Mutations in a nanobody designed against the nucleoid-associated protein Cphy_0047

The starting design was a nanobody of 123 residues, and the model could not place it reliably anywhere on its target, the bacterial nucleoid-associated protein Cphy_0047. All structures and binding effects described here were computed, and none was measured. Residues are numbered sequentially along each chain, rather than by an antibody convention.

Target sequence: MAKRGGFPGGNMPGNMNNLMKQAQRMQKQMEDKTKEMEEKQWEATAGGGAVTVTVSGKKEVVSVKLSKEVVDPDDIEMLEDLIVAATNEALRKMEEESASAMNSIAGGLGNFGGLGGLF

Starting nanobody: QVQLVESGGGLVQAGGSLRLSCAASGFTFSYYAMGWYRQAPGKEREFVAAIRSIRGRTYYADSVKGRFTISRDNAKNTVYLQMNSLKPEDTAVYYCAVGAVRLTGSGAYVDYWGQGTQVTVSS

The predicted pose of the binder on its target:
Amino acid sequence: MAKRGGFPGGNMPGNMNNLMKQAQRMQKQMEDKTKEMEEKQWEATAGGGAVTVTVSGKKEVVSVKLSKEVVDPDDIEMLEDLIVAATNEALRKMEEESASAMNSIAGGLGNFGGLGGLF
Amino acid sequence: QVQLVESGGGLVQAGGSLRLSCAASGFTFSYYAMGWYRQAPGKEREFVAAIRSIRGRTYYADSVKGRFTISRDNAKNTVYLQMNSLKPEDTAVYYCAVGAVRLTGSGAYVDYWGQGTQVTVSS
Repeated sequence: MAKRGGFPGGNMPGNMNNLMKQAQRMQKQMEDKTKEMEEKQWEATAGGGAVTVTVSGKKEVVSVKLSKEVVDPDDIEMLEDLIVAATNEALRKMEEESASAMNSIAGGLGNFGGLGGLF
Repeated sequence: QVQLVESGGGLVQAGGSLRLSCAASGFTFSYYAMGWYRQAPGKEREFVAAIRSIRGRTYYADSVKGRFTISRDNAKNTVYLQMNSLKPEDTAVYYCAVGAVRLTGSGAYVDYWGQGTQVTVSS
């Protein structure tokens, strides 16, 4: 954000002080939301439920659950495909919810006019 | 919001060729194995072909091996079935399928189905 030099009086104007306070509140909101999201988990399935993967907001795989029917030594690539699909879908859900939450906070900042560049 | 739209079906004479397409949306296409199934009137749905997401390995039912080729284009979110040397017994509604498929199953592990496209092979 470009700083305007040349304000009379040499003091930072009240608009600028309020903008800095709003930016600090937004940063706090984002920090709080990030911690909240880290404690959440997301689950996705593949193969009609034959594989279920759970991930956390810390970007860790928490669990993988397989049905016995999907374990076929003659078609290991099927199991690999299902694990890839379920894992990536669970990660996608986590990233989408996290991005939506952060965009909501940033969108509120956009209504204050001009703080969007801070983040 | 998953959508699978099959196209390319139609009427063709025996010995002819058709290329089916399935345009996919509403999910991350590259994460999933894709396949084709078919159902003739009065018969159960049967497996035709599958292509894996990893390494692109392909599988075919014995009845179509050597005549049909499955392929995918992850940039276009589309899976294809090139059908050559068509026979009257290939007449069926062809369904696009998302998810890993088993060669011996009727689609027990399919996550999503398309609406189907008719293929009719005349003598």

Each trial mutated the parent sequence, meaning the best design up to that point, and was compared with it. The mutations lay in the nanobody's binding loops, CDR1, CDR2 and CDR3.

The first trial, R102A, cut a long, positively charged CDR3 side chain back to a methyl group. With the starting design unplaced, Arg102 had no known partner. The variant was a poorer predicted binder. It had no settled position either, so contacts could not explain the difference.

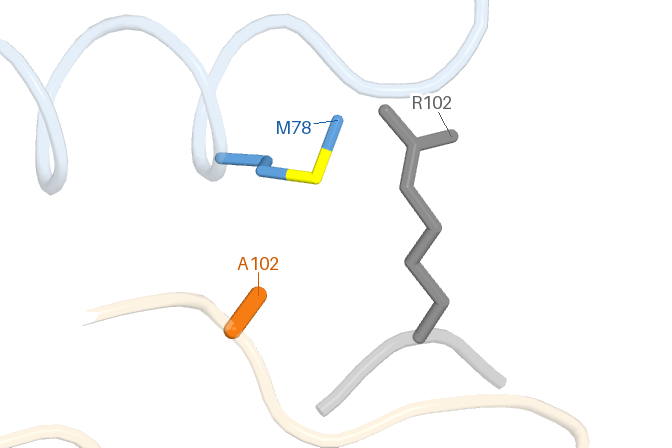
R102A near target Met78, with the old binder laid onto the new pose; in the close-ups the old side chain is gray, the new one orange and target residues blue. Each close-up shows one of several predicted models, with close polar atoms joined by dashes; a bond that most other predictions lack is treated as absent in the text.

Y109N replaced a CDR3 aromatic ring, also without known contacts, with a small polar amide. Computed binding went down. The complex remained undefined, and the loss of a large surface suited to burial was only a possible reason.

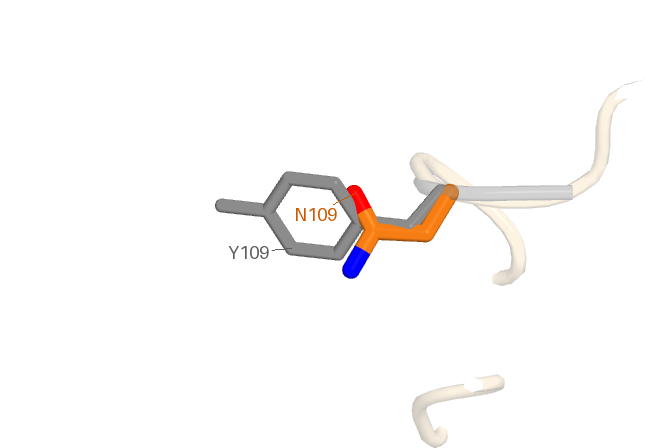
Y109N, with the old binder laid onto the new pose and no target residue close enough to draw.

The third trial combined Y109N with A100T, which put a branched, hydroxyl-bearing side chain in place of another unplaced CDR3 residue. The calculation disfavored the pair. No reliable pose emerged, and because Y109N had already lost on its own, little could be inferred about the threonine.

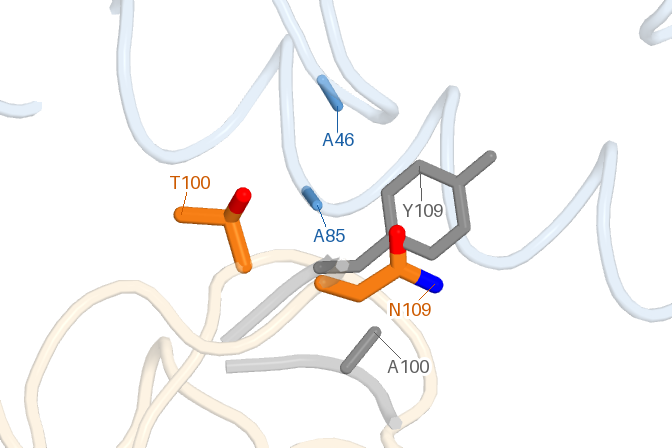
A100T and Y109N, with target Ala46 and Ala85 and the old binder laid onto the new pose.

Next, Y31N removed a ring from CDR1 while D111N neutralized a charge in CDR3. Neither original residue had an assignable partner. This design was a poorer predicted binder, still without a dependable placement, and the effects of the mutations could not be separated.

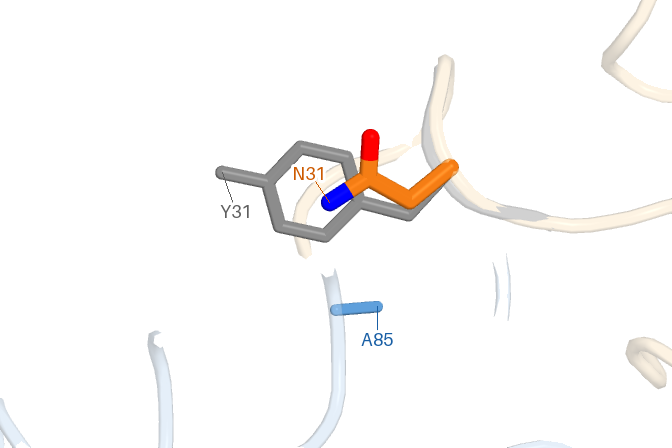
Y31N near target Ala85, with the old binder laid onto the new pose.

In CDR2, where contacts were equally unknown, R52K exchanged one basic residue for another and R55Y traded a positive charge for a ring. Computed binding fell. The placement stayed uncertain and offered no structural explanation.

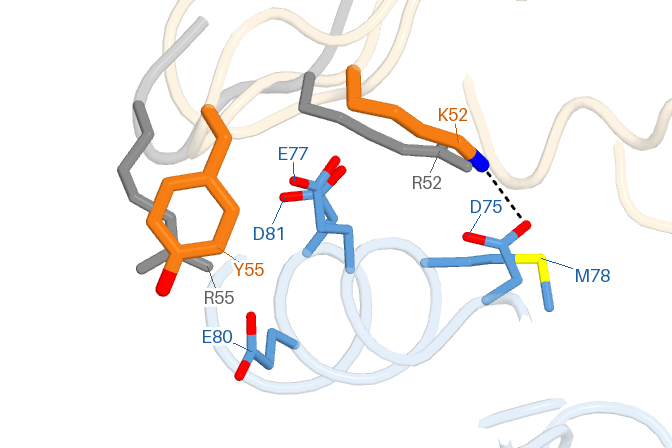
R52K and R55Y, with target Asp75, Glu77, Met78, Glu80 and Asp81.

The sixth trial paired Y31E with A33H, introducing an acid and an imidazole at CDR1 positions with no established contacts. The combination was disfavored by the calculation. It too lacked a credible pose, so the starting design remained the parent sequence.

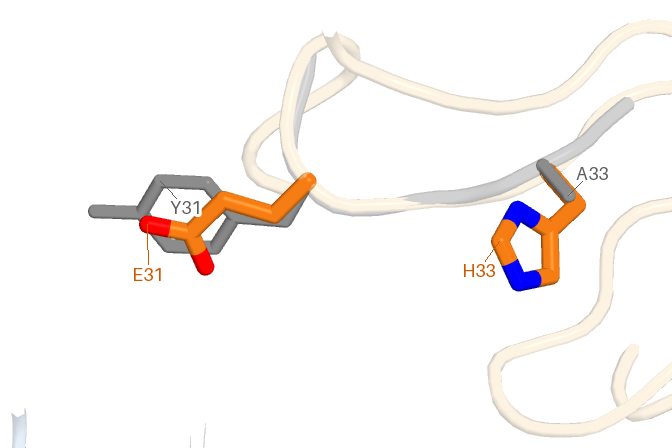
Y31E and A33H, with the old binder laid onto the new pose and no target residue close enough to draw.

The seventh trial changed two tyrosines, neither with a known partner: Y59R added a positive charge to CDR2, and Y109F removed a hydroxyl from CDR3. The result was a far better predicted binder, and it became the parent sequence. The nanobody now had a defined position. Its Arg59 lay against Glu77 in a target helix and formed a salt bridge with it, while its Phe109 nestled among the target's Gly47, Ala50, Glu69, Val70 and Met78. A cation suited the acidic helix, and a plain ring plausibly suited the largely nonpolar patch, although the gain could not be assigned to either mutation alone.

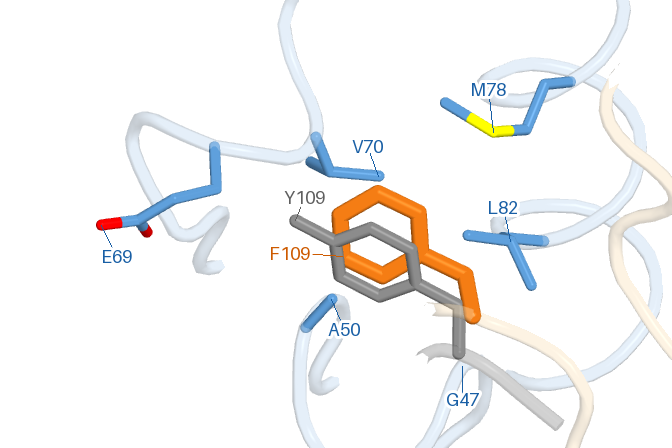
Y109F among target Gly47, Ala50, Glu69, Val70, Met78 and Leu82.

R59S then put a short, neutral side chain in place of the arginine paired with target Glu77. Computed binding went down sharply, and the pose was no longer reliable. Serine had neither the reach nor the charge for a salt bridge, which suggested that this pairing helped to anchor the complex.

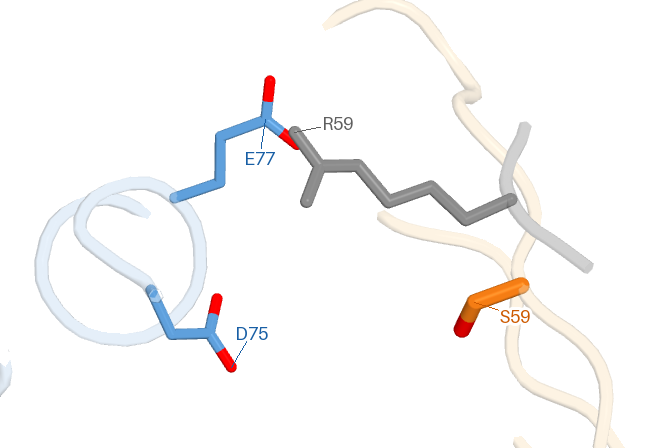
R59S, with target Asp75 and Glu77.

The same substitution was made in CDR3 as R102S. In the parent sequence, Arg102 formed a salt bridge with Asp72 in a target loop and rested against target Met78. The calculation strongly disfavored the variant, which could not be placed with confidence. Serine probably forfeited both the charge pairing and the packing supplied by a long side chain.

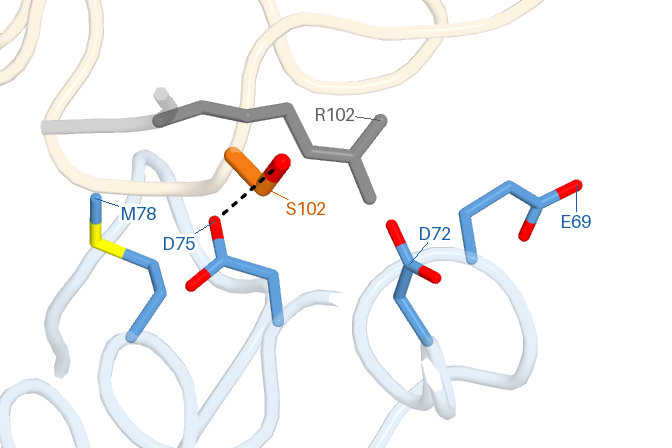
R102S, with target Glu69, Asp72, Asp75 and Met78.

S53D introduced a negative charge at a CDR2 serine that only grazed target Val84. It gave a much poorer predicted binder with no settled pose. So light a contact hardly explained the loss, but a carboxylate may have been costly beside a nonpolar residue on an already acidic helix.

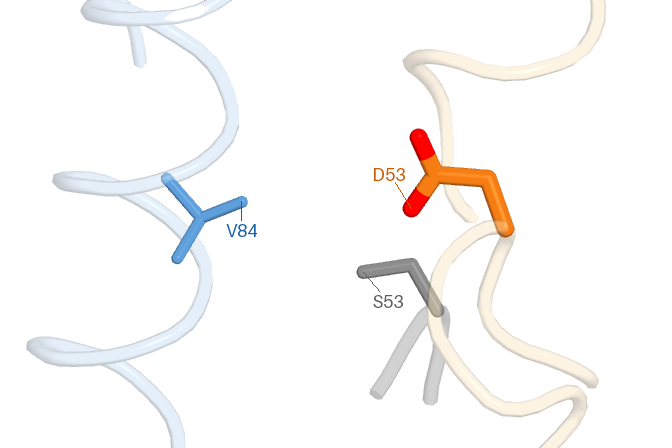
S53D beside target Val84.

Y31D placed an aspartate in CDR1, where the tyrosine had leaned against Asn88 and Glu89 farther along that target helix. Computed binding dropped steeply, and the defined placement was lost. Removal of the ring and repulsion from target Glu89 were both plausible causes.

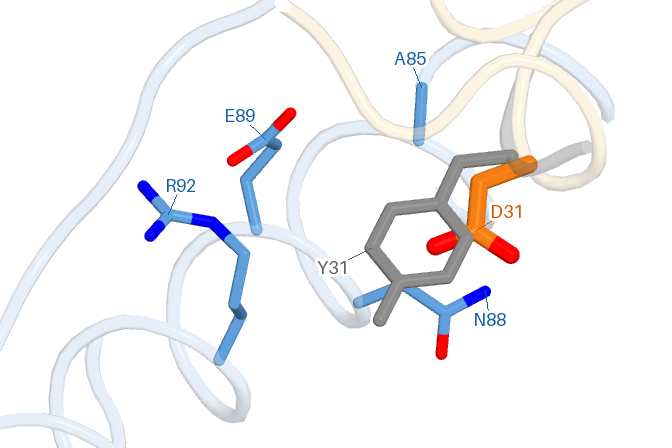
Y31D, laid onto the earlier design's pose, with target Ala85, Asn88, Glu89 and Arg92.

Y31I replaced the same tyrosine, with its contacts to target Asn88 and Glu89, by an uncharged, branched hydrocarbon. This mutation was heavily disfavored by the calculation and left the pose uncertain. Repulsion therefore could not account for both results. The position seemed to need something particular to tyrosine, perhaps its broad, flat ring.

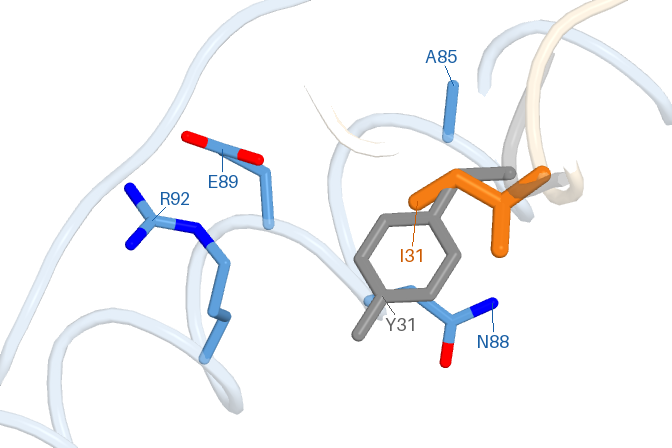
Y31I, with target Ala85, Asn88, Glu89 and Arg92.

The next trial combined R59Y, which restored the original tyrosine in place of the partner of target Glu77, with A100S, which added a hydroxyl to a CDR3 alanine touching target Met78 and Leu82. The design was a far poorer predicted binder and had no dependable position. Loss of the salt bridge would have been consistent with R59S, but a polar group against hydrophobic residues might also have contributed.

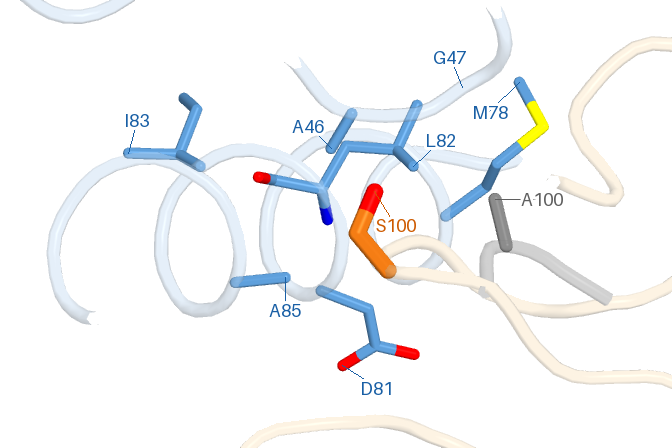
A100S, laid onto the earlier design's pose, with nearby target residues including Met78, Asp81, Leu82 and Ala85.

R102K changed the shape of the basic CDR3 residue that engaged target Asp72 and Met78. Computed binding went up, and the mutation was carried forward. Lys102 preserved both the salt bridge and the methionine contact, and it also lay against target Asp75. Elsewhere, the nanobody's Arg59 lost its close packing with target Glu77. Considered alongside the alanine and serine variants, the result suggested that position 102 needed length and positive charge, with the slimmer lysine perhaps fitting more easily beside the acidic loop.

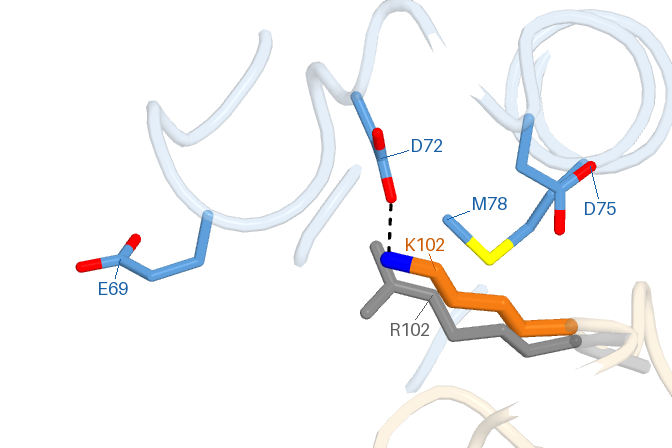
R102K, with target Glu69, Asp72, Asp75 and Met78.

A100G removed the CDR3 methyl group that touched target Met78 and Leu82. The calculation favored this variant, which became the parent sequence. Gly100 only brushed those residues, while the nanobody's Arg59 regained its packing with target Glu77 and its Ile54 lost contact with target Val84. These shifts did not clearly explain the gain. The extra room or backbone freedom may have let the loop settle more comfortably, an idea compatible with the losses of designs carrying serine or threonine here, though both had other mutations.

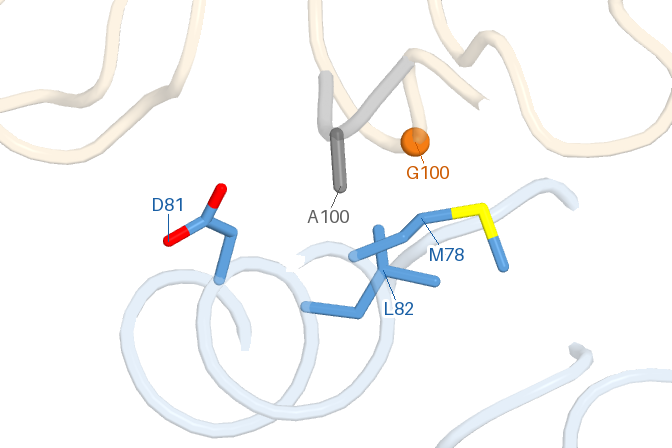
A100G, with target Met78, Asp81 and Leu82.

Y31T and F109W were then introduced together. The first shortened the CDR1 residue lying along target Asn88 and Glu89, and the second enlarged the CDR3 ring that now contacted target Ala50, Glu69, Val70 and Met78. Computed binding went down by a wide margin. Thr31 still reached target Asn88 but not Glu89, and Trp109 touched target Gly47 in place of Ala50 while keeping the other contacts. The earlier substitutions at position 31 made the missing tyrosine a likely contributor, but the tryptophan's share was unresolved.

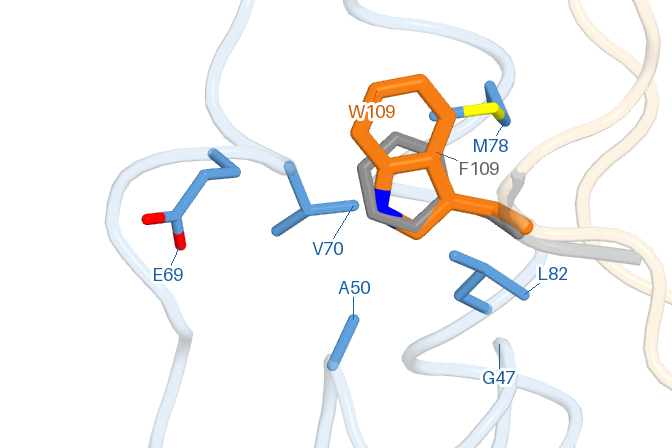
F109W among target Gly47, Ala50, Glu69, Val70, Met78 and Leu82.

D111V substituted a nonpolar side chain for a CDR3 aspartate that rested on target Ala46 and hydrogen-bonded to the backbone of target Gly47 and Gly48. The variant was a much poorer predicted binder, and its placement became uncertain. A glycine-rich loop exposes backbone NH groups that a carboxylate can engage, and valine's inability to accept such bonds was the likely cause.

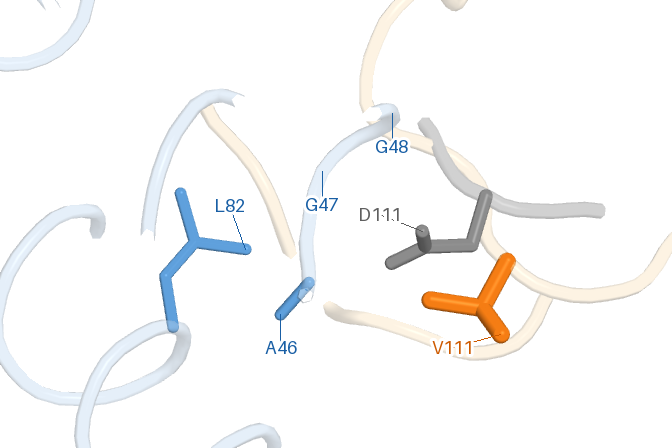
D111V, with target Ala46, Gly47, Gly48 and Leu82.

F109L exchanged the ring touching target Ala50, Glu69, Val70 and Met78 for a smaller aliphatic side chain. The calculation disfavored it. Leu109 kept those contacts except for Ala50, and the nanobody's Lys102 no longer lay against target Asp75. Leucine apparently supplied suitable hydrophobicity but covered the patch less completely.

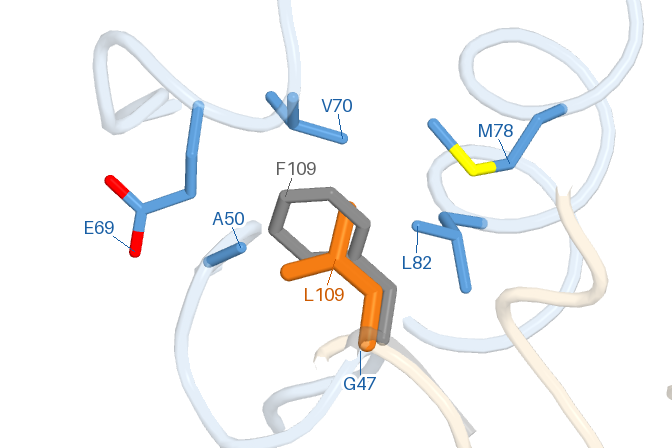
F109L among target Gly47, Ala50, Glu69, Val70, Met78 and Leu82.

The best design overall thus carried Y59R, A100G, R102K and Y109F. It was a far better predicted binder than the starting nanobody, although its modelled interface was only moderately confident.

Final nanobody: QVQLVESGGGLVQAGGSLRLSCAASGFTFSYYAMGWYRQAPGKEREFVAAIRSIRGRTRYADSVKGRFTISRDNAKNTVYLQMNSLKPEDTAVYYCAVGGVKLTGSGAFVDYWGQGTQVTVSS

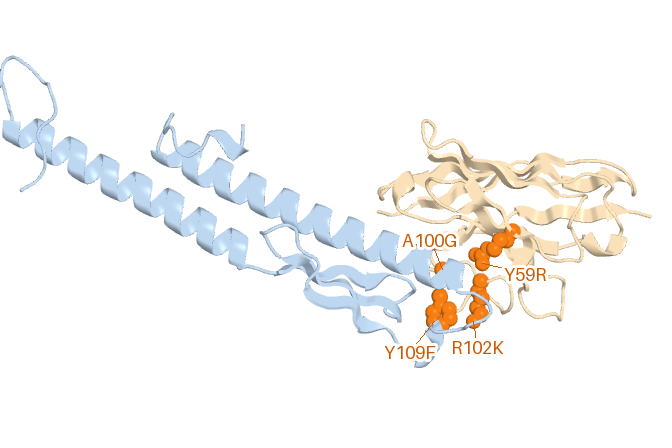
The whole final complex, with the target pale blue, the nanobody pale orange and side chains that differ from the start as orange spheres.

Taken together, the predictions favored long, positively charged side chains facing the target's acidic surface. In the final model, the nanobody's Arg59 formed salt bridges with target Asp75 and Glu77, and its Lys102 with target Asp72. Nanobody Arg57 also paired with target Glu77, and Arg52 with target Glu80 and Asp81, although neither arginine was tested alone. Further contacts ran from the nanobody's Tyr32 to target Ala85 and Glu89, from its Ala33 to target Asp81, and from its Leu103 backbone to target Asp75.

Around these charges, the predictions favored a nanobody with tyrosine at 31 against target Asn88 and Glu89, phenylalanine at 109 over the patch around target Val70 and Met78, glycine at 100 where room appeared limited, and aspartate at 111 to engage the backbone of the target's glycine loop. They argued against short, neutral residues at 59 or 102, acids at 31 or 53, smaller nonaromatic replacements for the rings at 31 and 109, and a side chain at 111 unable to accept hydrogen bonds.